# Fitting a minibinder to an Alistipes helix-turn-helix protein

The binder covered a mostly polar surface of short helices and loops on a helix-turn-helix domain protein from unclassified Alistipes. One helix offered glutamates and an isoleucine, while nearby loops carried arginines, serines and an asparagine.

Target sequence: MEKGKPKRTDIELKKRIIERLKELRSERNYSQEYVIEHTRLNLSQYKAGIRLPSLDSLVILCKLYGITLKKFFESVDYPKE

The starting minibinder, 87 residues long, met this surface with its strands and their connecting loops.

Starting sequence: GIKYYIEKVKREKIDDGDGEYTFYTVKLRLKEDNRLAKIYFSVDKNDKVVGETMTFYDENGKIVDEKDADPKYLKLAEEILKIIKAQ

Structure prediction before any mutation:
Amino acid sequence: MEKGKPKRTDIELKKRIIERLKELRSERNYSQEYVIEHTRLNLSQYKAGIRLPSLDSLVILCKLYGITLKKFFESVDYPKE
Amino acid sequence: GIKYYIEKVKREKIDDGDGEYTFYTVKLRLKEDNRLAKIYFSVDKNDKVVGETMTFYDENGKIVDEKDADPKYLKLAEEILKIIKAQ
């Protein structure tokens, strides 16, 4: 975590994105190794830090999982009205 | 700590929507039981480890455990980075 640098991160959105990514991997019985080897994306950087994946990174992950961005966000019911 | 030999280091420079970083894949041979392990970690342009995953394999090469966002393996990744850069 970088010291003294303010971040504009919505903690609840981060939680929901991380949970959705875990769900998708679990549904396919993919190991973390499998995802890393096929995308060069290591989700631990998002779990430990305050950064969200970029849209580009989400597209890479969606292509691996065989879904659209629309499908990815289907269960991310946030923010609330 | 964990005692190991470094068997192989693969590094890939990446510049994408998440920023500039170097992605390391490091094969380890663990001294205690001669097990294969791998540690994957990303290093930003300030030489800071920003994420790590450790995988452990059985004698048949099957994954038997995976740890991520674990302080012990973050420290291990930092240690390995220092070793690599000292060479």
């Amino acid at each position: 975590m970088e010291k003294g640098k303010p971040k504009r991160t919505d903690i609840e959105l981060k939680k929901r994105i991380i949970e959705r990514l875990k769900e998708l991997r679990s549904e396919r019985n993919y190991s973390q190794e499998y995802v890393i080897e096929h995308t060069r994306l290591n989700l631990s950087q998002y779990k430990a830090g305050i950064r969200l994946p970029s849209l580009d990174s989400l597209v890479i992950l969606c292509k691996l999982y065989g879904i659209t961005l629309k499908k990815f966000f289907e269960s991310v019911d946030y923010p609330k009205e | 700590g964990i005692k190991y030999y470094i068997e192989k280091v693969k590094r890939e420079k990446i510049d994408d929507g998440d920023g500039e970083y170097t992605f390391y894949t490091v094969k380890l041979r663990l001294k205690e039981d001669n097990r294969l392990a791998k540690i994957y970690f990303s290093v930003d342009k300030n030489d800071k480890v920003v994420g790590e995953t450790m995988t452990f394999y059985d004698e048949n090469g099957k994954i038997v455990d995976e740890k991520d966002a674990d302080p012990k393996y973050l420290k291990l990744a930092e240690e390995i980075l220092k070793i690599i850069k000292a060479q």

All structures and binding changes described here were predicted by computation, and none was observed experimentally. Each candidate was made by changing binder residues in the working design, the best so far, and was compared with it.

## Glutamate 66 to arginine

Predicted affinity after changing glutamate 66 to arginine stood far below that of the starting design. Binder Glu66 had rested against target Ser31 and Gln32, hydrogen bonding to the backbone of Gln32 and Glu33. Backbone amides at a helix's start suit a carboxylate, which probably made arginine a poor substitute, though the candidate could not be placed reliably.

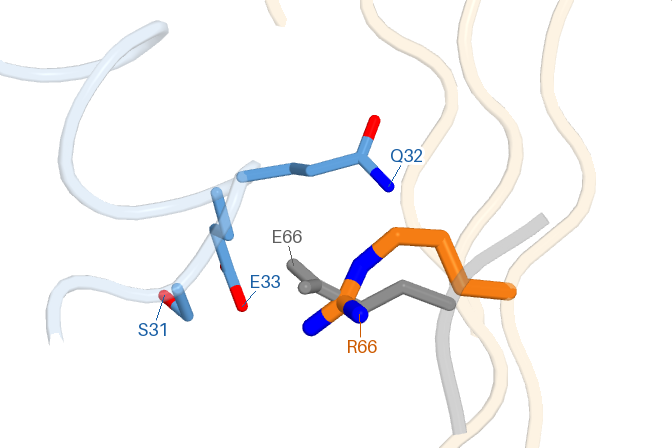
Glutamate 66 to arginine, with the old side chain gray, the new one orange, and target Ser31, Gln32 and Glu33 blue. Each close-up shows one of several predicted models, with close polar atoms joined by dashes; only those that persist from model to model count as bonds in the text.

## Isoleucine 14 to glutamate and tyrosine 40 to histidine

With isoleucine 14 changed to glutamate and tyrosine 40 to histidine, predicted affinity improved, and both changes were carried forward. Binder Ile14 had only grazed target Arg40, whereas Glu14 lay against it and formed a salt bridge. Binder His40 kept the tyrosine's contacts with target Ile36, Glu37 and Asn42. The new charge pairing was a plausible cause, but neither change was tested alone.

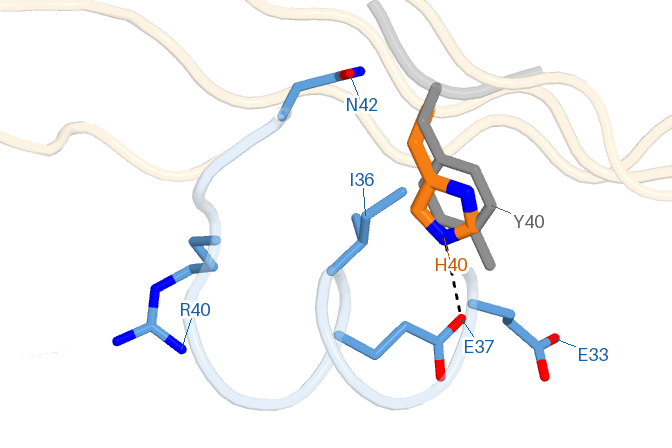
Tyrosine 40 to histidine, with target Glu33, Ile36, Glu37, Arg40 and Asn42.

## Glycine 51 to glutamine

Changing glycine 51 to glutamine made the modelled engagement with the target fade. The glycine's backbone hydrogen bond to target Asn42 gave way to packing against Ser44, Gln45 and Ala48, and binder Glu14 left target Arg40 for Arg51. Making room for a side chain may have displaced the strand.

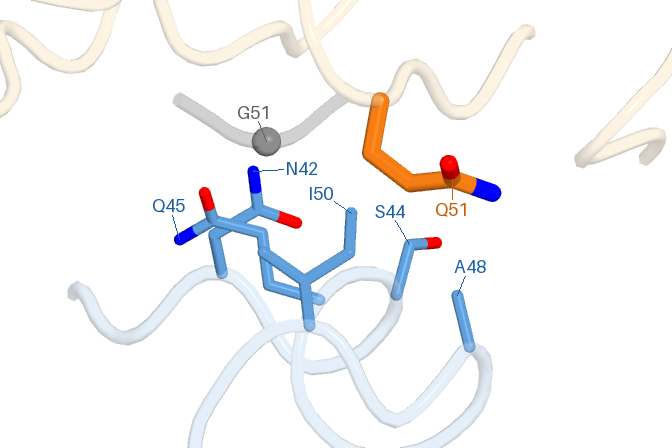
Glycine 51 to glutamine, with target Asn42, Ser44, Gln45 and Ala48.

## Threonine 25 to isoleucine and glutamate 66 to lysine

With threonine 25 changed to isoleucine and glutamate 66 to lysine, the computed interaction lost much of its strength. Binder position 25 stayed peripheral. Lys66 touched target Ser31 but lacked the glutamate's hydrogen bonds to the helix backbone. The earlier arginine result made lysine the likelier cause.

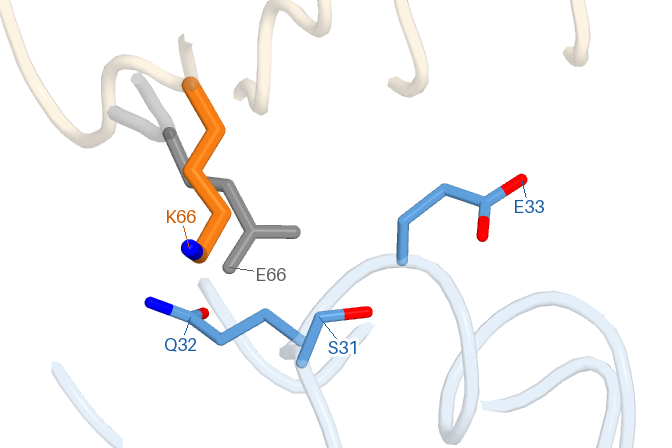
Glutamate 66 to lysine, with target Ser31, Gln32 and Glu33.

## Tyrosine 21 to glutamate and glutamate 66 to histidine

Given tyrosine 21 to glutamate and glutamate 66 to histidine, binding was expected to be greatly diminished. Both original residues had hydrogen bonded to the target's backbone, Tyr21 at Arg40 and Glu66 at Gln32 and Glu33. No dependable arrangement of the complex emerged, and either change could have been responsible.

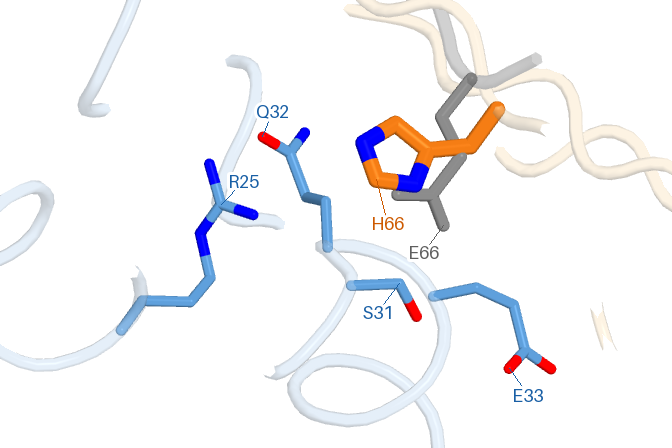
Glutamate 66 to histidine, with target Arg25, Ser31, Gln32 and Glu33.

## Glutamate 52 to glutamine

Predicted affinity after changing glutamate 52 to glutamine fell far below that of the working design. The residue's backbone hydrogen bond to target Ser44 survived. Elsewhere, binder Glu12 and Glu14 lost contacts with target Arg40, but nothing at the changed position explained so large a drop.

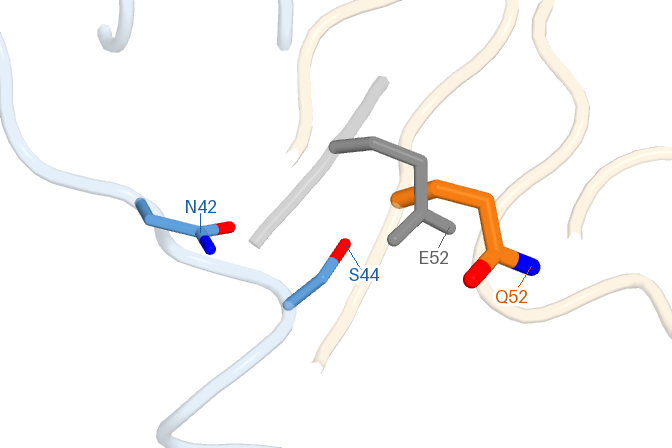
Glutamate 52 to glutamine, with target Asn42 and Ser44.

## Glutamate 12 to tryptophan and threonine 55 to histidine

Changing glutamate 12 to tryptophan and threonine 55 to histidine left predicted affinity sharply reduced. Binder Glu12 had formed a salt bridge with target Arg40, while Thr55 had merely brushed target Glu33. Lost charge or added bulk may have mattered, but the candidate's placement was too uncertain to tell.

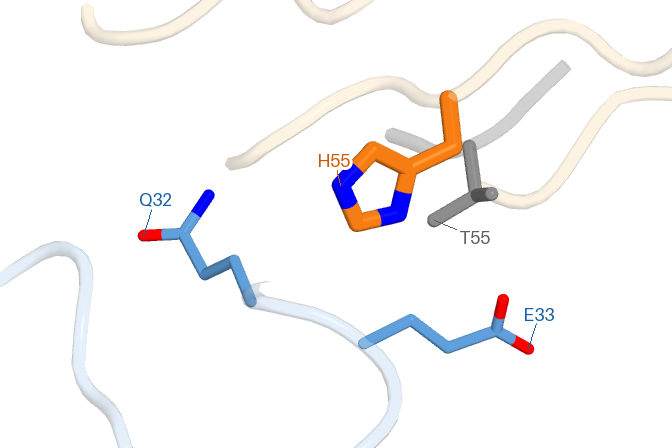
Threonine 55 to histidine, with target Gln32 and Glu33.

## Glutamate 52 to histidine

With glutamate 52 changed to histidine, modelled engagement remained about steady, and the working design kept its glutamate. The backbone hydrogen bond to target Ser44 again persisted. This candidate shed the same contacts with target Arg40 as the glutamine version, so neither those losses nor the missing negative charge could alone account for glutamine's result.

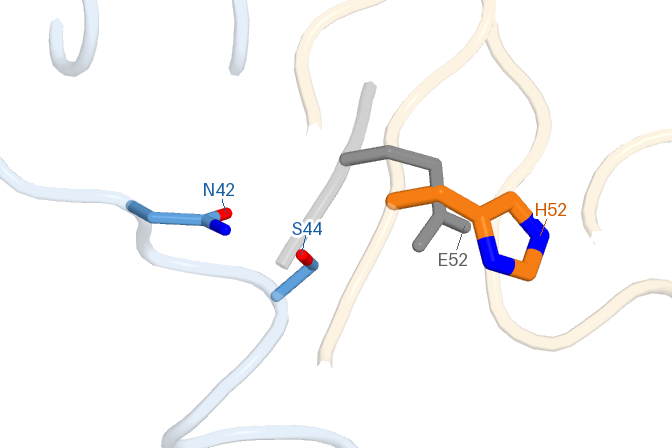
Glutamate 52 to histidine, with target Asn42 and Ser44.

## Glutamate 12 to isoleucine and aspartate 16 to glutamate

After glutamate 12 to isoleucine and aspartate 16 to glutamate, the predicted interaction lost strength. Binder Ile12 still lay against target Arg40 but could not pair with its charge. The longer Glu16 hydrogen bonded to target Ser54 and Ser57, giving up the aspartate's packing with Leu41 and salt bridge to Arg51. Either change might have contributed.

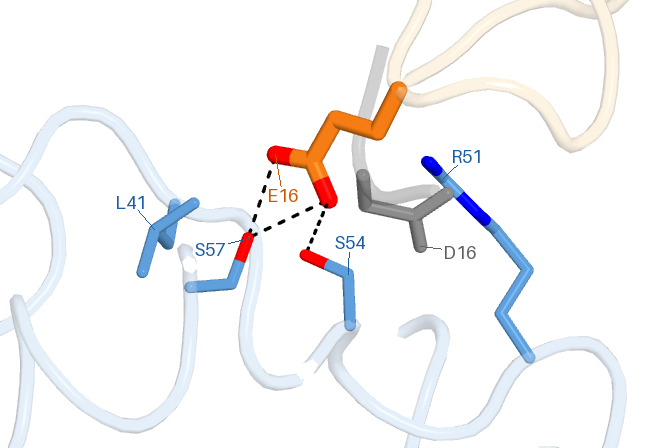
Aspartate 16 to glutamate, with the old binder laid onto the new pose beside target Leu41, Arg51, Ser54 and Ser57.

## Tyrosine 57 to lysine

Given tyrosine 57 to lysine, binding was expected to weaken. The tyrosine had both leaned on target Glu33 and hydrogen bonded to it, while lysine offered a salt bridge instead. A flexible charged chain apparently could not replace the ring's broad contact, although contacts with target Arg40 also slipped.

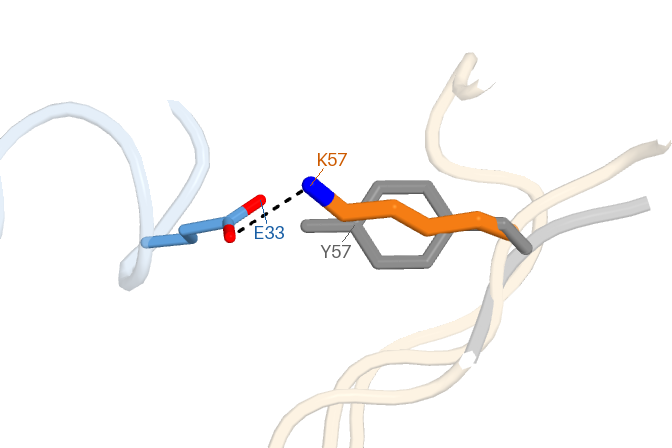
Tyrosine 57 to lysine, with target Glu33.

## Aspartate 16 to asparagine and phenylalanine 23 to leucine

Predicted affinity after aspartate 16 to asparagine and phenylalanine 23 to leucine stood above that of the working design, and both changes were kept. Binder Asn16 lost the salt bridge to target Arg51, retained a backbone hydrogen bond to Ser54 and settled against Ile60. Nearby, binder Asp18 gained hydrogen bonds to target Tyr46, Arg51 and Ser54. Binder Leu23 covered target Ile36 and Arg40 as phenylalanine had. The loop may have seated better, though the leucine's share could not be separated.

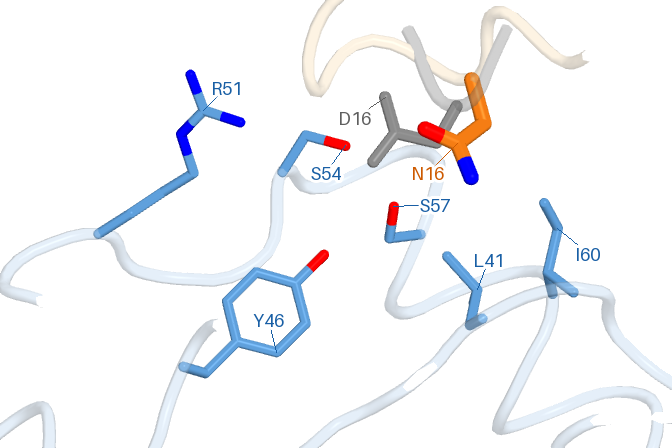
Aspartate 16 to asparagine, with target Leu41, Tyr46, Arg51, Ser54, Ser57 and Ile60.

## Serine 42 to valine and glutamate 66 to glutamine

With serine 42 changed to valine and glutamate 66 to glutamine, modelled engagement faded severely. Binder Ser42 had scarcely reached target Asn42, and the new complex was too uncertain to interpret. Glutamine resembles glutamate without the charge, hinting that charge mattered at binder position 66, but valine could also have done harm.

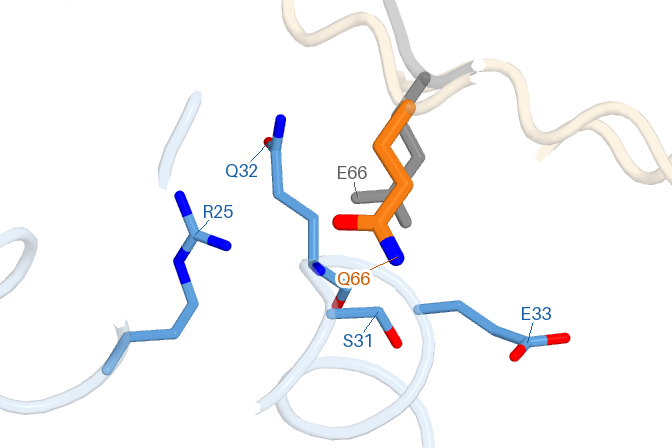
Glutamate 66 to glutamine, with the candidate laid onto the earlier design's pose beside target Arg25, Ser31, Gln32 and Glu33.

## Asparagine 16 to tyrosine and asparagine 46 to glutamine

After asparagine 16 to tyrosine and asparagine 46 to glutamine, the computed interaction kept roughly its strength, and neither change was adopted. Binder Tyr16 preserved the contacts with target Ser54 and Ile60, adding packing against Leu41 and a hydrogen bond to the Thr39 backbone. Binder Gln46 made no lasting contact. The extra contacts brought no evident net benefit.

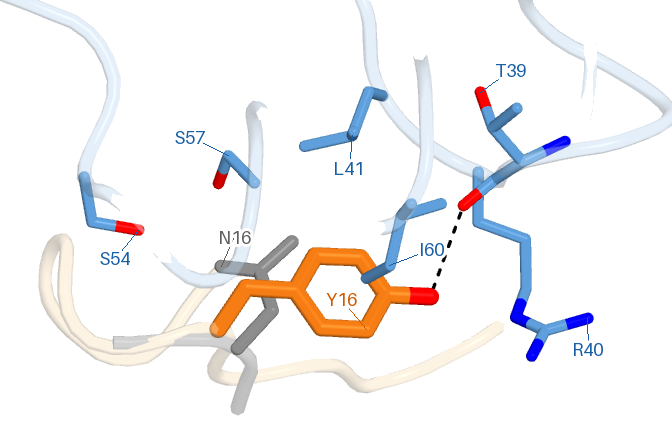
Asparagine 16 to tyrosine, with target Thr39, Leu41, Ser54 and Ile60.

## Tyrosine 21 to leucine and aspartate 44 to asparagine

Given tyrosine 21 to leucine and aspartate 44 to asparagine, binding was expected to diminish. Binder Tyr21 had rested on target Arg40 and hydrogen bonded to its backbone. Leucine, shorter and lacking a hydroxyl, only skimmed target Gln45 and Arg51. Binder position 44 had no consistent contact in either form, making the tyrosine's loss the likelier explanation.

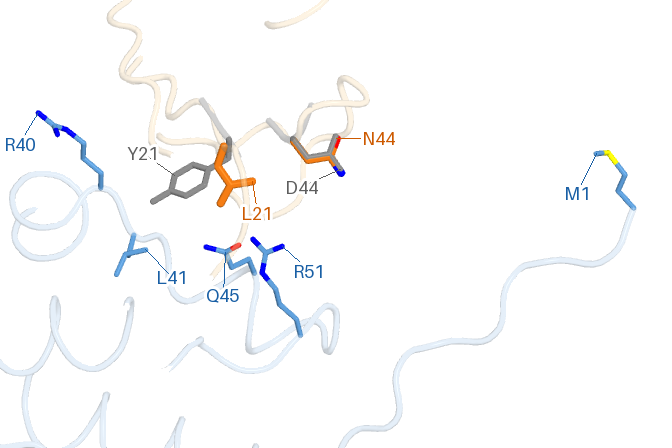
Tyrosine 21 to leucine and aspartate 44 to asparagine, with target Met1, Arg40, Leu41, Gln45 and Arg51.

## Glutamate 12 to aspartate

Predicted affinity after changing glutamate 12 to aspartate stood below that of the working design. The shorter acid kept the salt bridge to target Arg40 but no longer lay along it, and binder Glu14 lost its hold on that arginine. Reach therefore seemed to matter even with charge preserved.

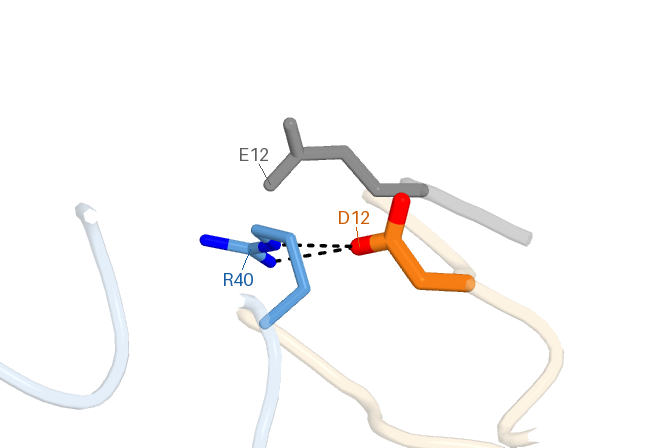
Glutamate 12 to aspartate, with target Arg40.

## Valine 50 to isoleucine

Changing valine 50 to isoleucine improved predicted affinity, and this candidate became the working design. Valine had hardly reached target Gln45, whereas isoleucine, one carbon larger, nestled against Gln45 and Arg51, probably filling a gap. Binder Gly19 also gained a backbone hydrogen bond to target Arg51, and binder Asp18 came against target Pro53.

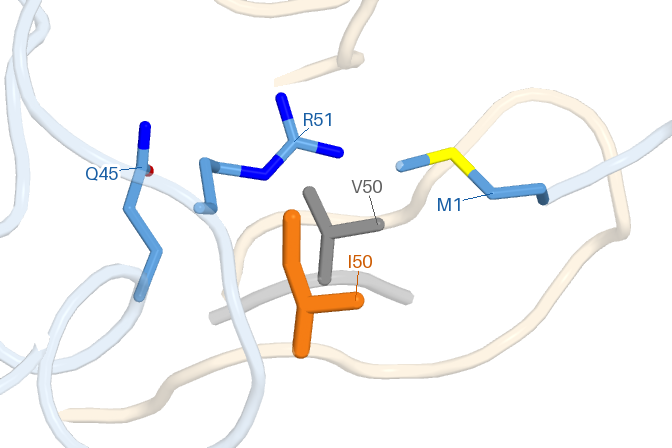
Valine 50 to isoleucine, with target Met1, Gln45 and Arg51.

## Glutamate 12 to arginine and glutamate 14 to isoleucine

With glutamate 12 changed to arginine and glutamate 14 to isoleucine, modelled engagement dropped steeply. Both new residues still touched target Arg40, but Arg12 brought a like charge close and Ile14 removed a salt bridge. Repulsion and lost attraction probably combined, in unknown proportions.

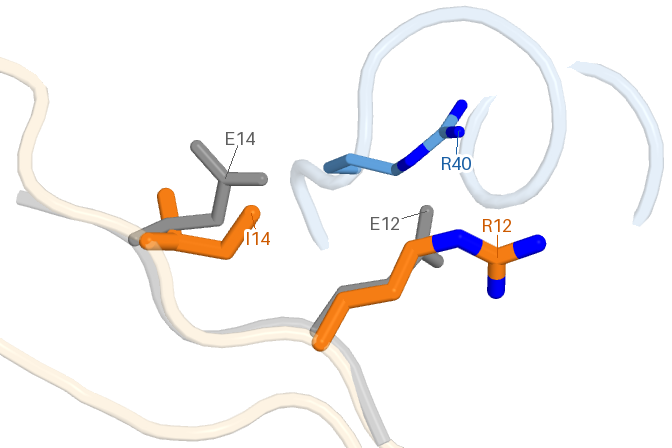
Glutamate 12 to arginine and glutamate 14 to isoleucine, with target Arg40.

## What this target wants from a binder

The best design carried isoleucine 14 to glutamate, aspartate 16 to asparagine, phenylalanine 23 to leucine, tyrosine 40 to histidine and valine 50 to isoleucine. Its interface was modelled with confidence, and its predicted binding far exceeded that of the start.

Final sequence: GIKYYIEKVKREKEDNGDGEYTLYTVKLRLKEDNRLAKIHFSVDKNDKVIGETMTFYDENGKIVDEKDADPKYLKLAEEILKIIKAQ

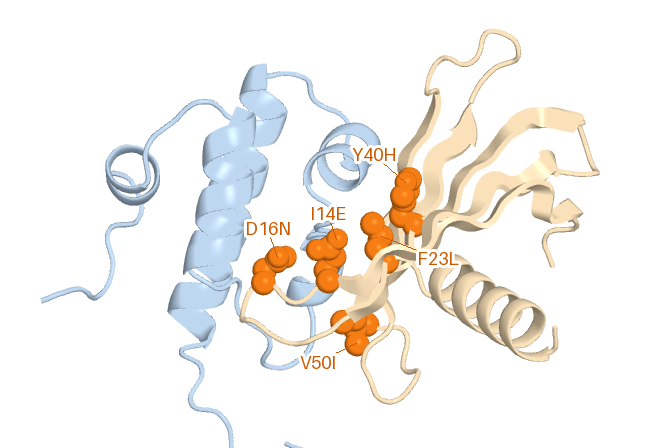
The whole final complex, with the target pale blue, the binder pale orange and the side chains that differ from the start as orange spheres.

The predictions most consistently favored glutamate at binder position 66, facing the backbone of target Gln32 and Glu33. Every candidate replacing it fared far worse, though only arginine was tested alone. Around target Arg40, they favored glutamates at binder positions 12 and 14 and tyrosine at 21. Along the target helix bearing Glu33, Ile36 and Glu37, they preferred tyrosine to lysine at binder position 57. Binder Leu23 and His40 also sat there, each adopted as part of a pair, while Lys38 supplied salt bridges and was never varied.

Near target Gln45 and Arg51, the predictions favored isoleucine at binder position 50, with glycine preferred to glutamine next to it. Binder Asp18 and a neutral asparagine or tyrosine at 16 suited the region around target Ser54. The predictions argued against positive charge at binder positions 66 and 12, a shortened acid at 12 and, for reasons the contacts left unclear, glutamine at 52.